Recognition of a zinc-binding protein by a nanobody

A surface made largely of small nonpolar side chains, histidines and exposed backbone offers a binder few charges to pair with, and poses the problem of matching shape while satisfying scattered polar groups. The site in this case was such a surface, on a zinc-binding protein from unclassified Candidatus Riflebacteria. All structures, and all judgments of whether an edit helped or hurt binding, were computed rather than measured.

The target sequence was: MSDCCKNDGKGLIYVCAGGSNVGQLTVEAGKALDSAGDAVMGCLAGLGGHVPGMVASAASGVPVLVIDGCSIACGKKIVDHLGLQGYGYVDVTALGIKKEHNVNKTPAHQIDETVSACRKELARISKKSSNIPGSGCCS

The starting nanobody (VHH) was: QVQLQESGGGLVQAGGSLRLSCVASGRSISDDTMVWFRQAPGKERKFVAAIYRGDTDYAESVKGRFTISRDNAKNTVHLQMNSLKPEDTAVYYCHSIALGRGEQYWGKGTQVTVSS

Co-folded model of the target and the binder:
């Protein structure tokens, strides 16, 4: 439910969920990272809609990773509007995956490639936000 | 350039009530997202409640017991805390998030201690 300690120390992932293959790859990567326990998938639409609890979560000081499908960077623009600093960022097309208007084209190897890039970013931003004294709920 | 100052903390018995206030100075916070966080010793800061205009959200652990509200004329946000439990013991922080300005501000915190 709302057991914050369950995901303490984990980052939040926001995915663009756009209407293209690369947009849907952000969704598949976010789901995989959440399912594997790497981070907790948040609601980017809630940030754009100014839902107060969701805005508060993004701004709480936990690591934030944003995954955009392409260089239009809708997710990045939303989190910049919040004033977030130091978040991690992955652009699926910057990995060499071409954008196509086909929401169903999310082959497993491209999901794996996107997940790998996201894990590198999560590791990088977790070092920057490493804990103040005390154990926190995760490393 | 916003400064936030919390007050209203203290020692209270389980089942009791407290009302926290967060007064802002420097500019109006009427269009900010205002948040209460709490931090128990040795633990990470946790979300409690948030308000943006007329919309409110609460952590599940406080829903039904705590109420966030705001008085824009006094540039103040309140947290009414009822049916307090020892688990609510923490330093409570007021936080403002100025959407579109790229600004965030934290208060210095107020201690709430709930004895069993």
């Amino acid at each position: 439910m709302s057991d914050c300690c369950k995901n303490d120390g984990k980052g939040l992932i926001y995915v663009c969920a756009g209407g293209s293959n690369v947009g849907q790859l952000t969704v598949e990567a976010g789901k995989a990272l959440d399912s594997a326990g790497d981070a907790v998938m948040g609601c980017l639409a809630g940030l754009g809609g100014h839902v107060p609890g969701m805005v508060a979560s993004a701004a709480s000081g936990v690591p934030v990773l944003v995954i955009d499908g392409c260089s239009i960077a809708c997710g990045k623009k939303i989190v910049d509007h919040l004033g977030l600093q130091g978040y991690g960022y992955v652009d699926v097309t910057a990995l060499g995956i071409k954008k196509e208007h086909n929401v169903n084209k999310t082959p497993a190897h491209q999901i794996d490639e996107t997940v790998s890039a996201c894990r590198k970013e999560l590791a990088r931003i977790s070092k920057k936000s490493s804990n103040i004294p005390g154990s926190g709920c995760c490393s | 350039q916003v400064q936030l100052q919390e007050s209203g903390g203290g020692l209270v018995q389980a089942g009791g009530s407290l009302r926290l206030s967060c007064v802002a100075s420097g500019r109006s916070i009427s269009d900010d997202t205002m948040v209460w966080f709490r931090q128990a010793p040795g633990k990470e800061r946790k979300f409690v409640a948030a308000i943006y205009r007329g919309d409110t959200d609460y952590a599940e652990s406080v829903k039904g017991r705590f109420t966030i509200s705001r008085d824009n004329a006094k540039n103040t946000v309140h947290l009414q805390m009822n049916s307090l439990k020892p688990e609510d013991t923490a330093v409570y922080y007021c936080h403002s998030i100025a959407l579109g300005r790229g600004e965030q501000y934290w208060g210095k915190g107020t201690q709430v201690t709930v004895s069993s």

Residues were numbered sequentially along each chain, without an antibody numbering scheme. In the starting model, binder T33, V35, F37, F47 and I97 covered the target stretch from P52 to S60. In CDR2, A50 and D55 lay against target P52, while Y52 hydrogen-bonded to target H50 and D57 to the backbone of target G53. CDR3 also reached target H50, H81 and L82. Each step edited the best design so far, called the parent.

Step 1 made Y52->R + D57->G, which, per the model, greatly impaired recognition of the target. In the parent, the tyrosine had bonded to target H50 and rested against H50 and P52, and the aspartate had bonded to the backbone of target G53. The variant could not be placed reliably on the target. Losing both the ring and the carboxylate plausibly removed polar anchors, though the two effects were not separated. The parent was kept.

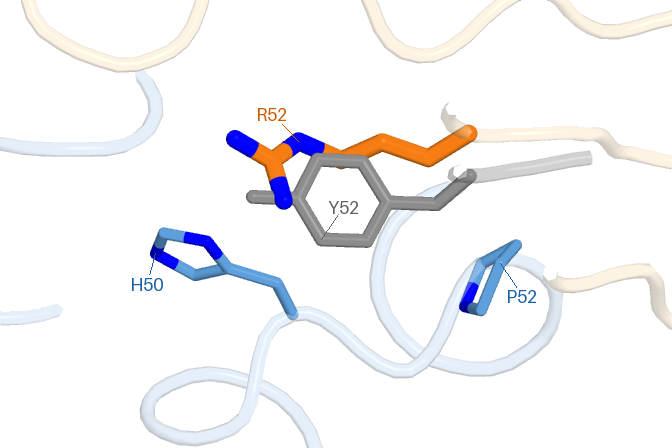
Binder Y52->R is shown beside target H50 and P52, with the old side chain gray, the new one orange and target residues blue. Dashes in these pictures mark polar contacts in a single prediction; the discussion ignores those that don't recur across predictions.

In step 2, I51->M + L99->I + G100->D pushed predicted binding upward. Binder L99 had touched target H50 and L82, and isoleucine, which branches nearer the backbone, added target V55 and H81. Binder D100 lost the glycine's main-chain hydrogen bond to target H81, but binder G102 formed one instead. Residue 51 only grazed target P52 in either form. A better-seated CDR3 was a reasonable explanation, but no single edit could be credited. All three were carried forward.

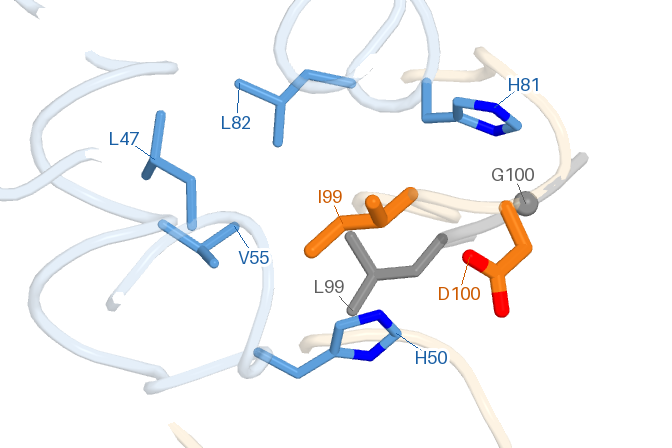
Binder L99->I and G100->D are shown with target L47, H50, V55, H81 and L82.

Step 3 gave the T33->V + I99->A variant, which was predicted to bind better than its parent. Binder T33 had contacted target P52 and V55, whereas valine, with a methyl in place of the hydroxyl, met target H50 and V55. Alanine at 99 retained only target H81. The binder shifted, bringing its Q104 against target G83 and breaking the bond from its G102 to target H81. A wholly nonpolar neighbor may have suited target V55, although this step alone could not apportion the gain. The variant became the parent.

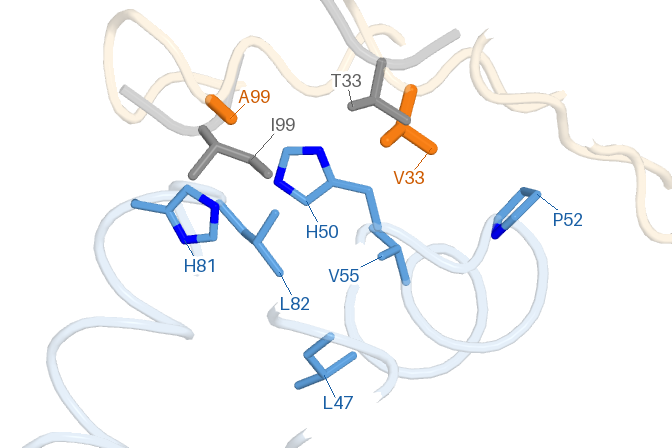
Binder I99->A and T33->V are shown with target L47, H50, P52, V55, H81 and L82.

In step 4, A99->Q + G102->Y sharply weakened the modelled association relative to the parent. Binder A99 had rested on target H81, and binder G102 had skirted target D80, H81 and G83. No dependable bound arrangement emerged, so there were no new contacts to interpret. A polar amide at 99 or a bulky ring in place of a flexible glycine could have disturbed the loop. Neither edit was retained.

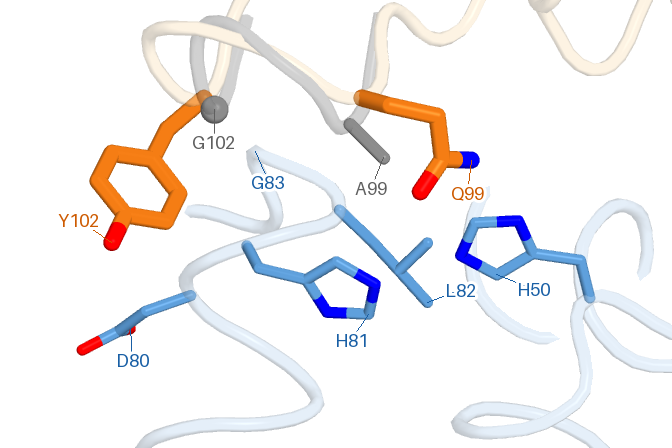
Binder G102->Y and A99->Q are laid onto the parent's pose near target H50, D80, H81, L82 and G83.

Step 5, A50->F + A99->L + G102->D, brought a large loss of predicted affinity. Three small binder residues grew at once: A50 against target P52, A99 against target H81, and G102 at the fringe of target D80. The model found no convincing placement for the variant. Crowding at the proline and repulsion between aspartates were both possible, but neither was demonstrated, and the parent stood.

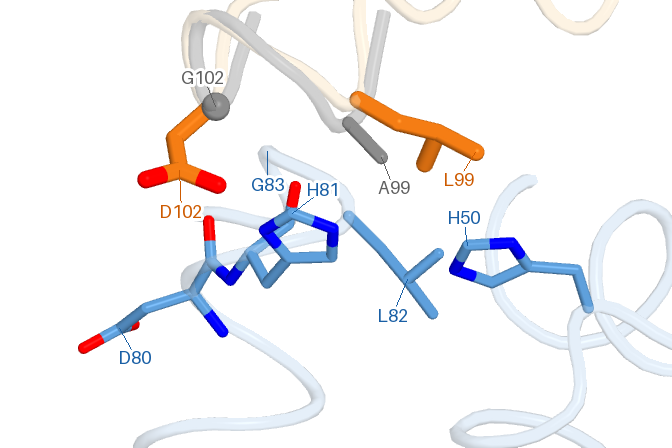
Binder G102->D and A99->L are shown with target H50, D80, H81, L82 and G83.

The Y52->F + A99->I variant of step 6 was expected to bind less tightly than the parent. Phenylalanine, lacking the hydroxyl, made no hydrogen bond to target H50, although it touched target H50, P52, V55 and L82. The binder adopted a different pose, in which residue 99 left target H81 for V55, A59, G83 and L84. The wider nonpolar contact apparently did not make up for the original arrangement, and the pair was dropped.

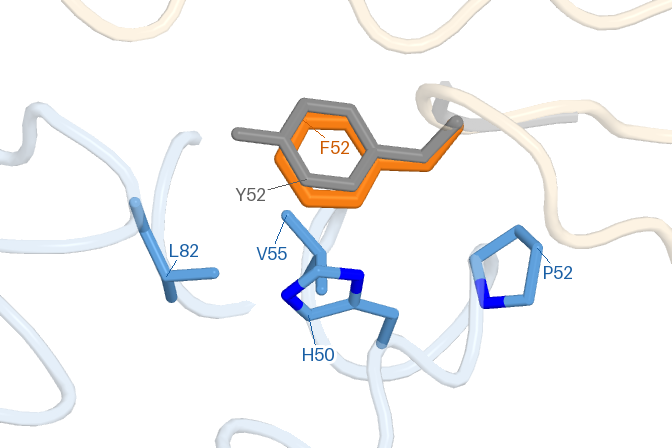
Binder Y52->F is shown with target H50, P52, V55 and L82, with the old binder laid onto the new pose.

Step 7 made Y52->F alone, and by the model's account it severely impaired recognition. With only the hydroxyl removed, the binder no longer had a well-defined position on the target. This suggested that the hydrogen bond to target H50 helped to fix the binder's orientation, a job that an aromatic ring alone could not do. The tyrosine stayed.

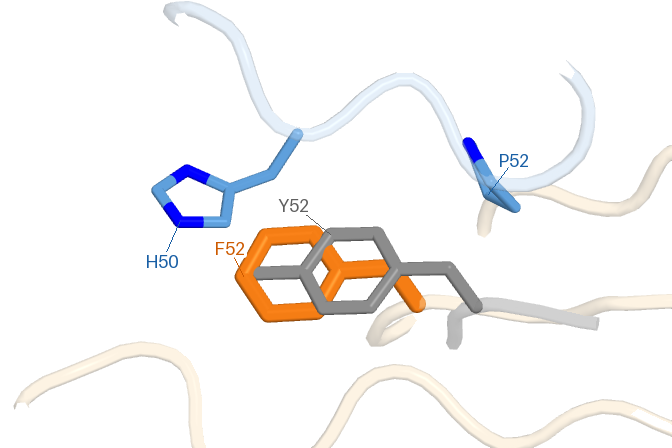
Binder Y52->F is shown beside target H50 and P52.

In step 8, M51->F + T56->N drove computed binding steeply downward. Both binder residues had made only glancing contact with target P52, and the variant gave no trustworthy complex, so the contacts did not explain the loss. An indirect effect on the shape of CDR2, which carried the neighboring Y52 and D57, was one possibility. The edits were discarded.

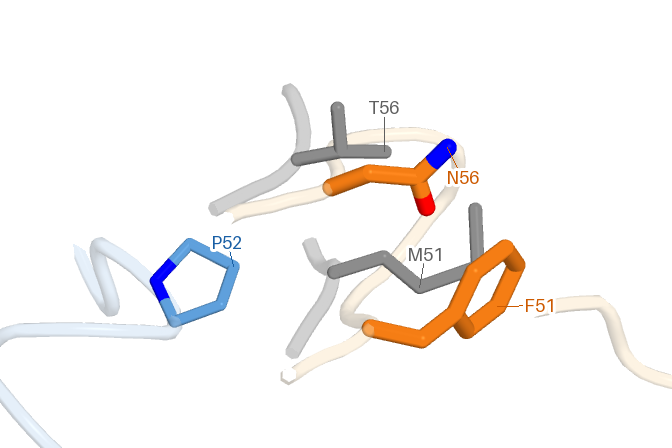
Binder M51->F and T56->N are shown with target P52.

Step 9 produced the A99->I variant, which was predicted to bind the target better. Alanine had reached only target H81, while isoleucine spanned target H50 and H81, probably filling space between the two rings. Elsewhere, binder E44 gained contact with target C137 and binder V33 lost contact with target H50. The edit was carried forward. The new parent differed from the design of step 2 only by T33->V, which indicated that valine was beneficial in itself and that step 3 had gained despite its alanine.

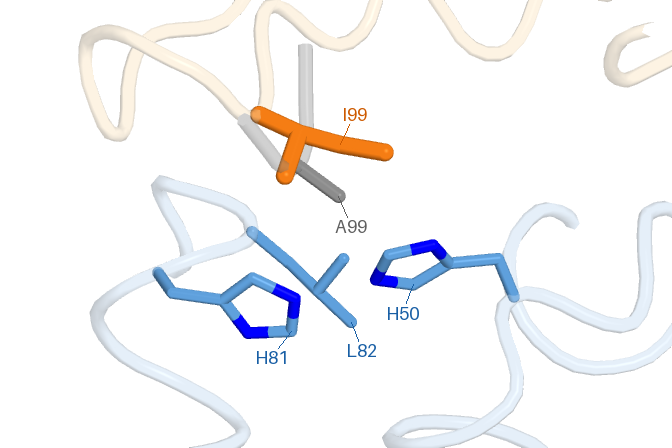
Binder A99->I is shown with target H50, H81 and L82.

In step 10, T56->Y did not appreciably alter the modelled association. Tyrosine, like threonine, merely brushed target P52, although binder Y52 gained contact with that proline. Position 56 seemed to lie at the rim of the interface, where a large ring could fit without contributing much. The parent was kept.

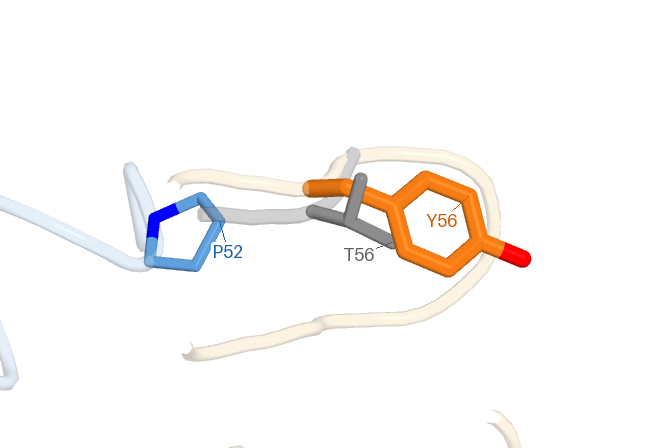
Binder T56->Y is shown beside target P52.

Step 11, A50->R + G102->L, led to a large drop in predicted affinity. In the parent, binder A50 had sat against target P52, and binder G102 had lightly touched target D80 through G83. The variant's position could not be established. As in steps 4 and 5, replacing small residues at one or both of these positions accompanied a severe loss, consistent with limited room or a need for glycine's flexibility. Neither edit was isolated, and neither was kept.

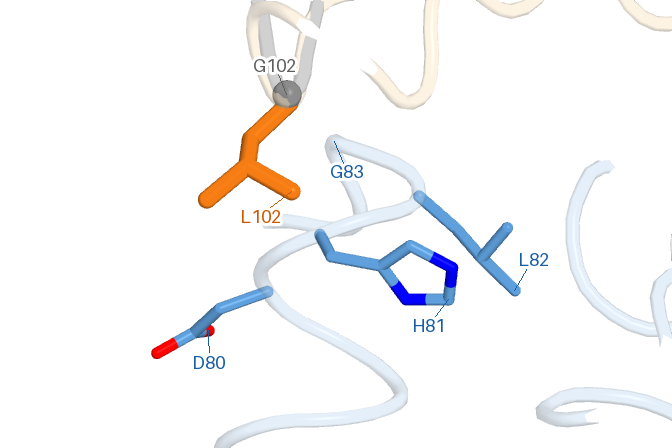
Binder G102->L is laid onto the parent's pose near target D80, H81, L82 and G83.

The T56->V + Q104->L variant of step 12 was computed to bind less tightly than the parent. Binder Q104 had hydrogen-bonded to the backbone of target L82 and lain against target G83, and leucine kept only the latter contact. Residue 56 remained peripheral. Binder H95 gained a bond to the backbone of target A59, and binder V33 and Y52 met target P52, but binder E44 left target C137. Since position 56 had tolerated tyrosine, the missing amide was the likelier cause, though unproven. The parent stood.

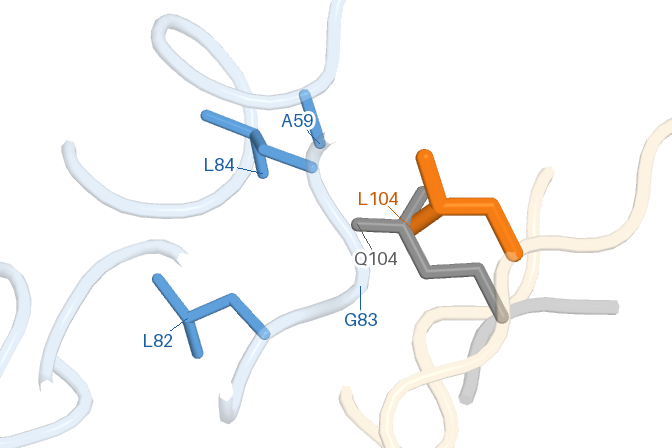
Binder Q104->L is shown with target A59, L82, G83 and L84.

Step 13 made M51->I + I97->L, which, per the model, greatly impaired recognition. Leucine at 97 touched target V55, A59 and L82 just as isoleucine had, and residue 51 stayed marginal to target P52. The hydrogen bond from binder Q104 moved from the backbone of target L82 to that of G83, while binder Y52 and I99 gained contact with target P52 and L82, respectively. These modest changes did not account for so large a loss. Both edits were dropped.

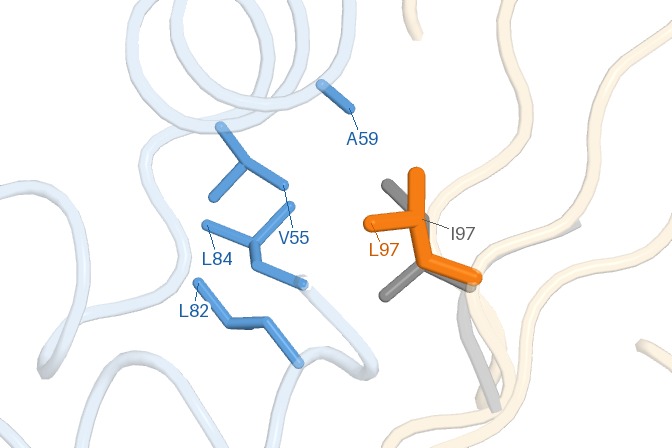
Binder I97->L is shown with target V55, A59, L82 and L84.

In step 14, V33->L + I99->V + E103->A left predicted binding about where it was. Leucine at 33 extended from target V55 to H50 and P52, while valine at 99 kept target H50 and gave up H81. Residue 103 scarcely met target L82 and G83 in either form, and binder E44 lost target C137. Growth of one aliphatic side chain may have offset shrinkage of the other. The parent was retained.

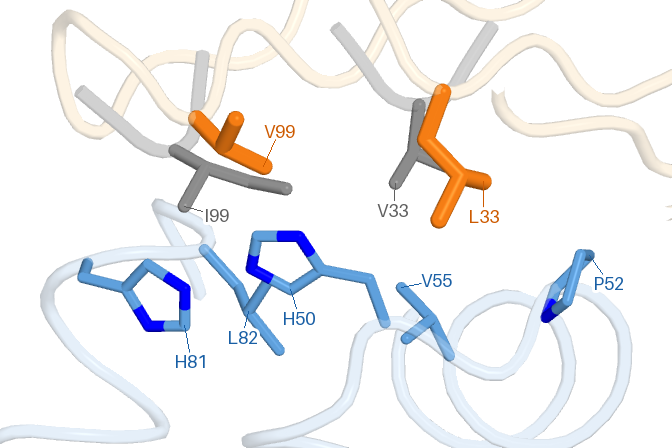
Binder V33->L and I99->V are shown with target H50, P52, V55, H81 and L82.

Step 15 gave the V33->L + D57->W + I99->Q variant, which was predicted to bind far worse. No credible complex was obtained. Tryptophan removed the carboxylate that had bonded to the backbone of target G53, and glutamine put a polar group where isoleucine had met target H50 and H81. Leucine at 33 had been tolerated in step 14, so suspicion fell mainly on the other two edits. None was adopted.

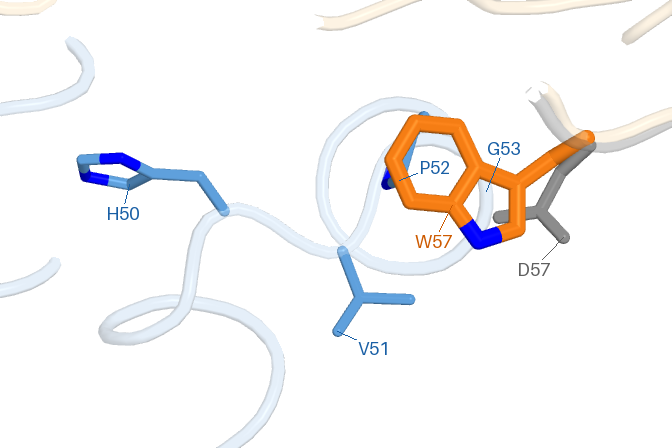
Binder D57->W is laid onto the parent's pose near target H50, V51, P52 and G53.

The best design overall was that of step 9, which carried T33->V + I51->M + L99->I + G100->D relative to the start. It was predicted to bind far better than the starting nanobody, with moderate confidence in the modelled interface.

Its sequence was: QVQLQESGGGLVQAGGSLRLSCVASGRSISDDVMVWFRQAPGKERKFVAAMYRGDTDYAESVKGRFTISRDNAKNTVHLQMNSLKPEDTAVYYCHSIAIDRGEQYWGKGTQVTVSS

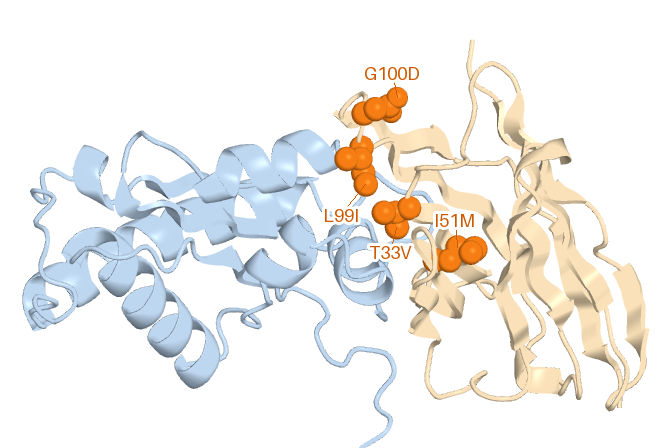
The whole final complex is shown with the target pale blue, the binder pale orange and the side chains that differ from the start as orange spheres.

The predictions favored a nonpolar center bordered by specific hydrogen bonds. Binder V33 and I97 covered target V55, binder V35, F37 and F47 surrounded target A56, and binder I99 spanned target H50 and H81. Valine was preferred to threonine at 33, and isoleucine to alanine at 99. The clearest polar requirement was tyrosine at binder 52, bonded to target H50. The bonds from binder D57 and Q104 to the target backbone at G53 and L82 also appeared worth keeping, on the weaker evidence of combined edits. On the same footing, the predictions argued against enlarging binder A50 or G102, and against glutamine at 99, phenylalanine at 51 or leucine at 97. Overall, they favored refining the aliphatic fit while leaving the hydrogen-bonding side chains in place.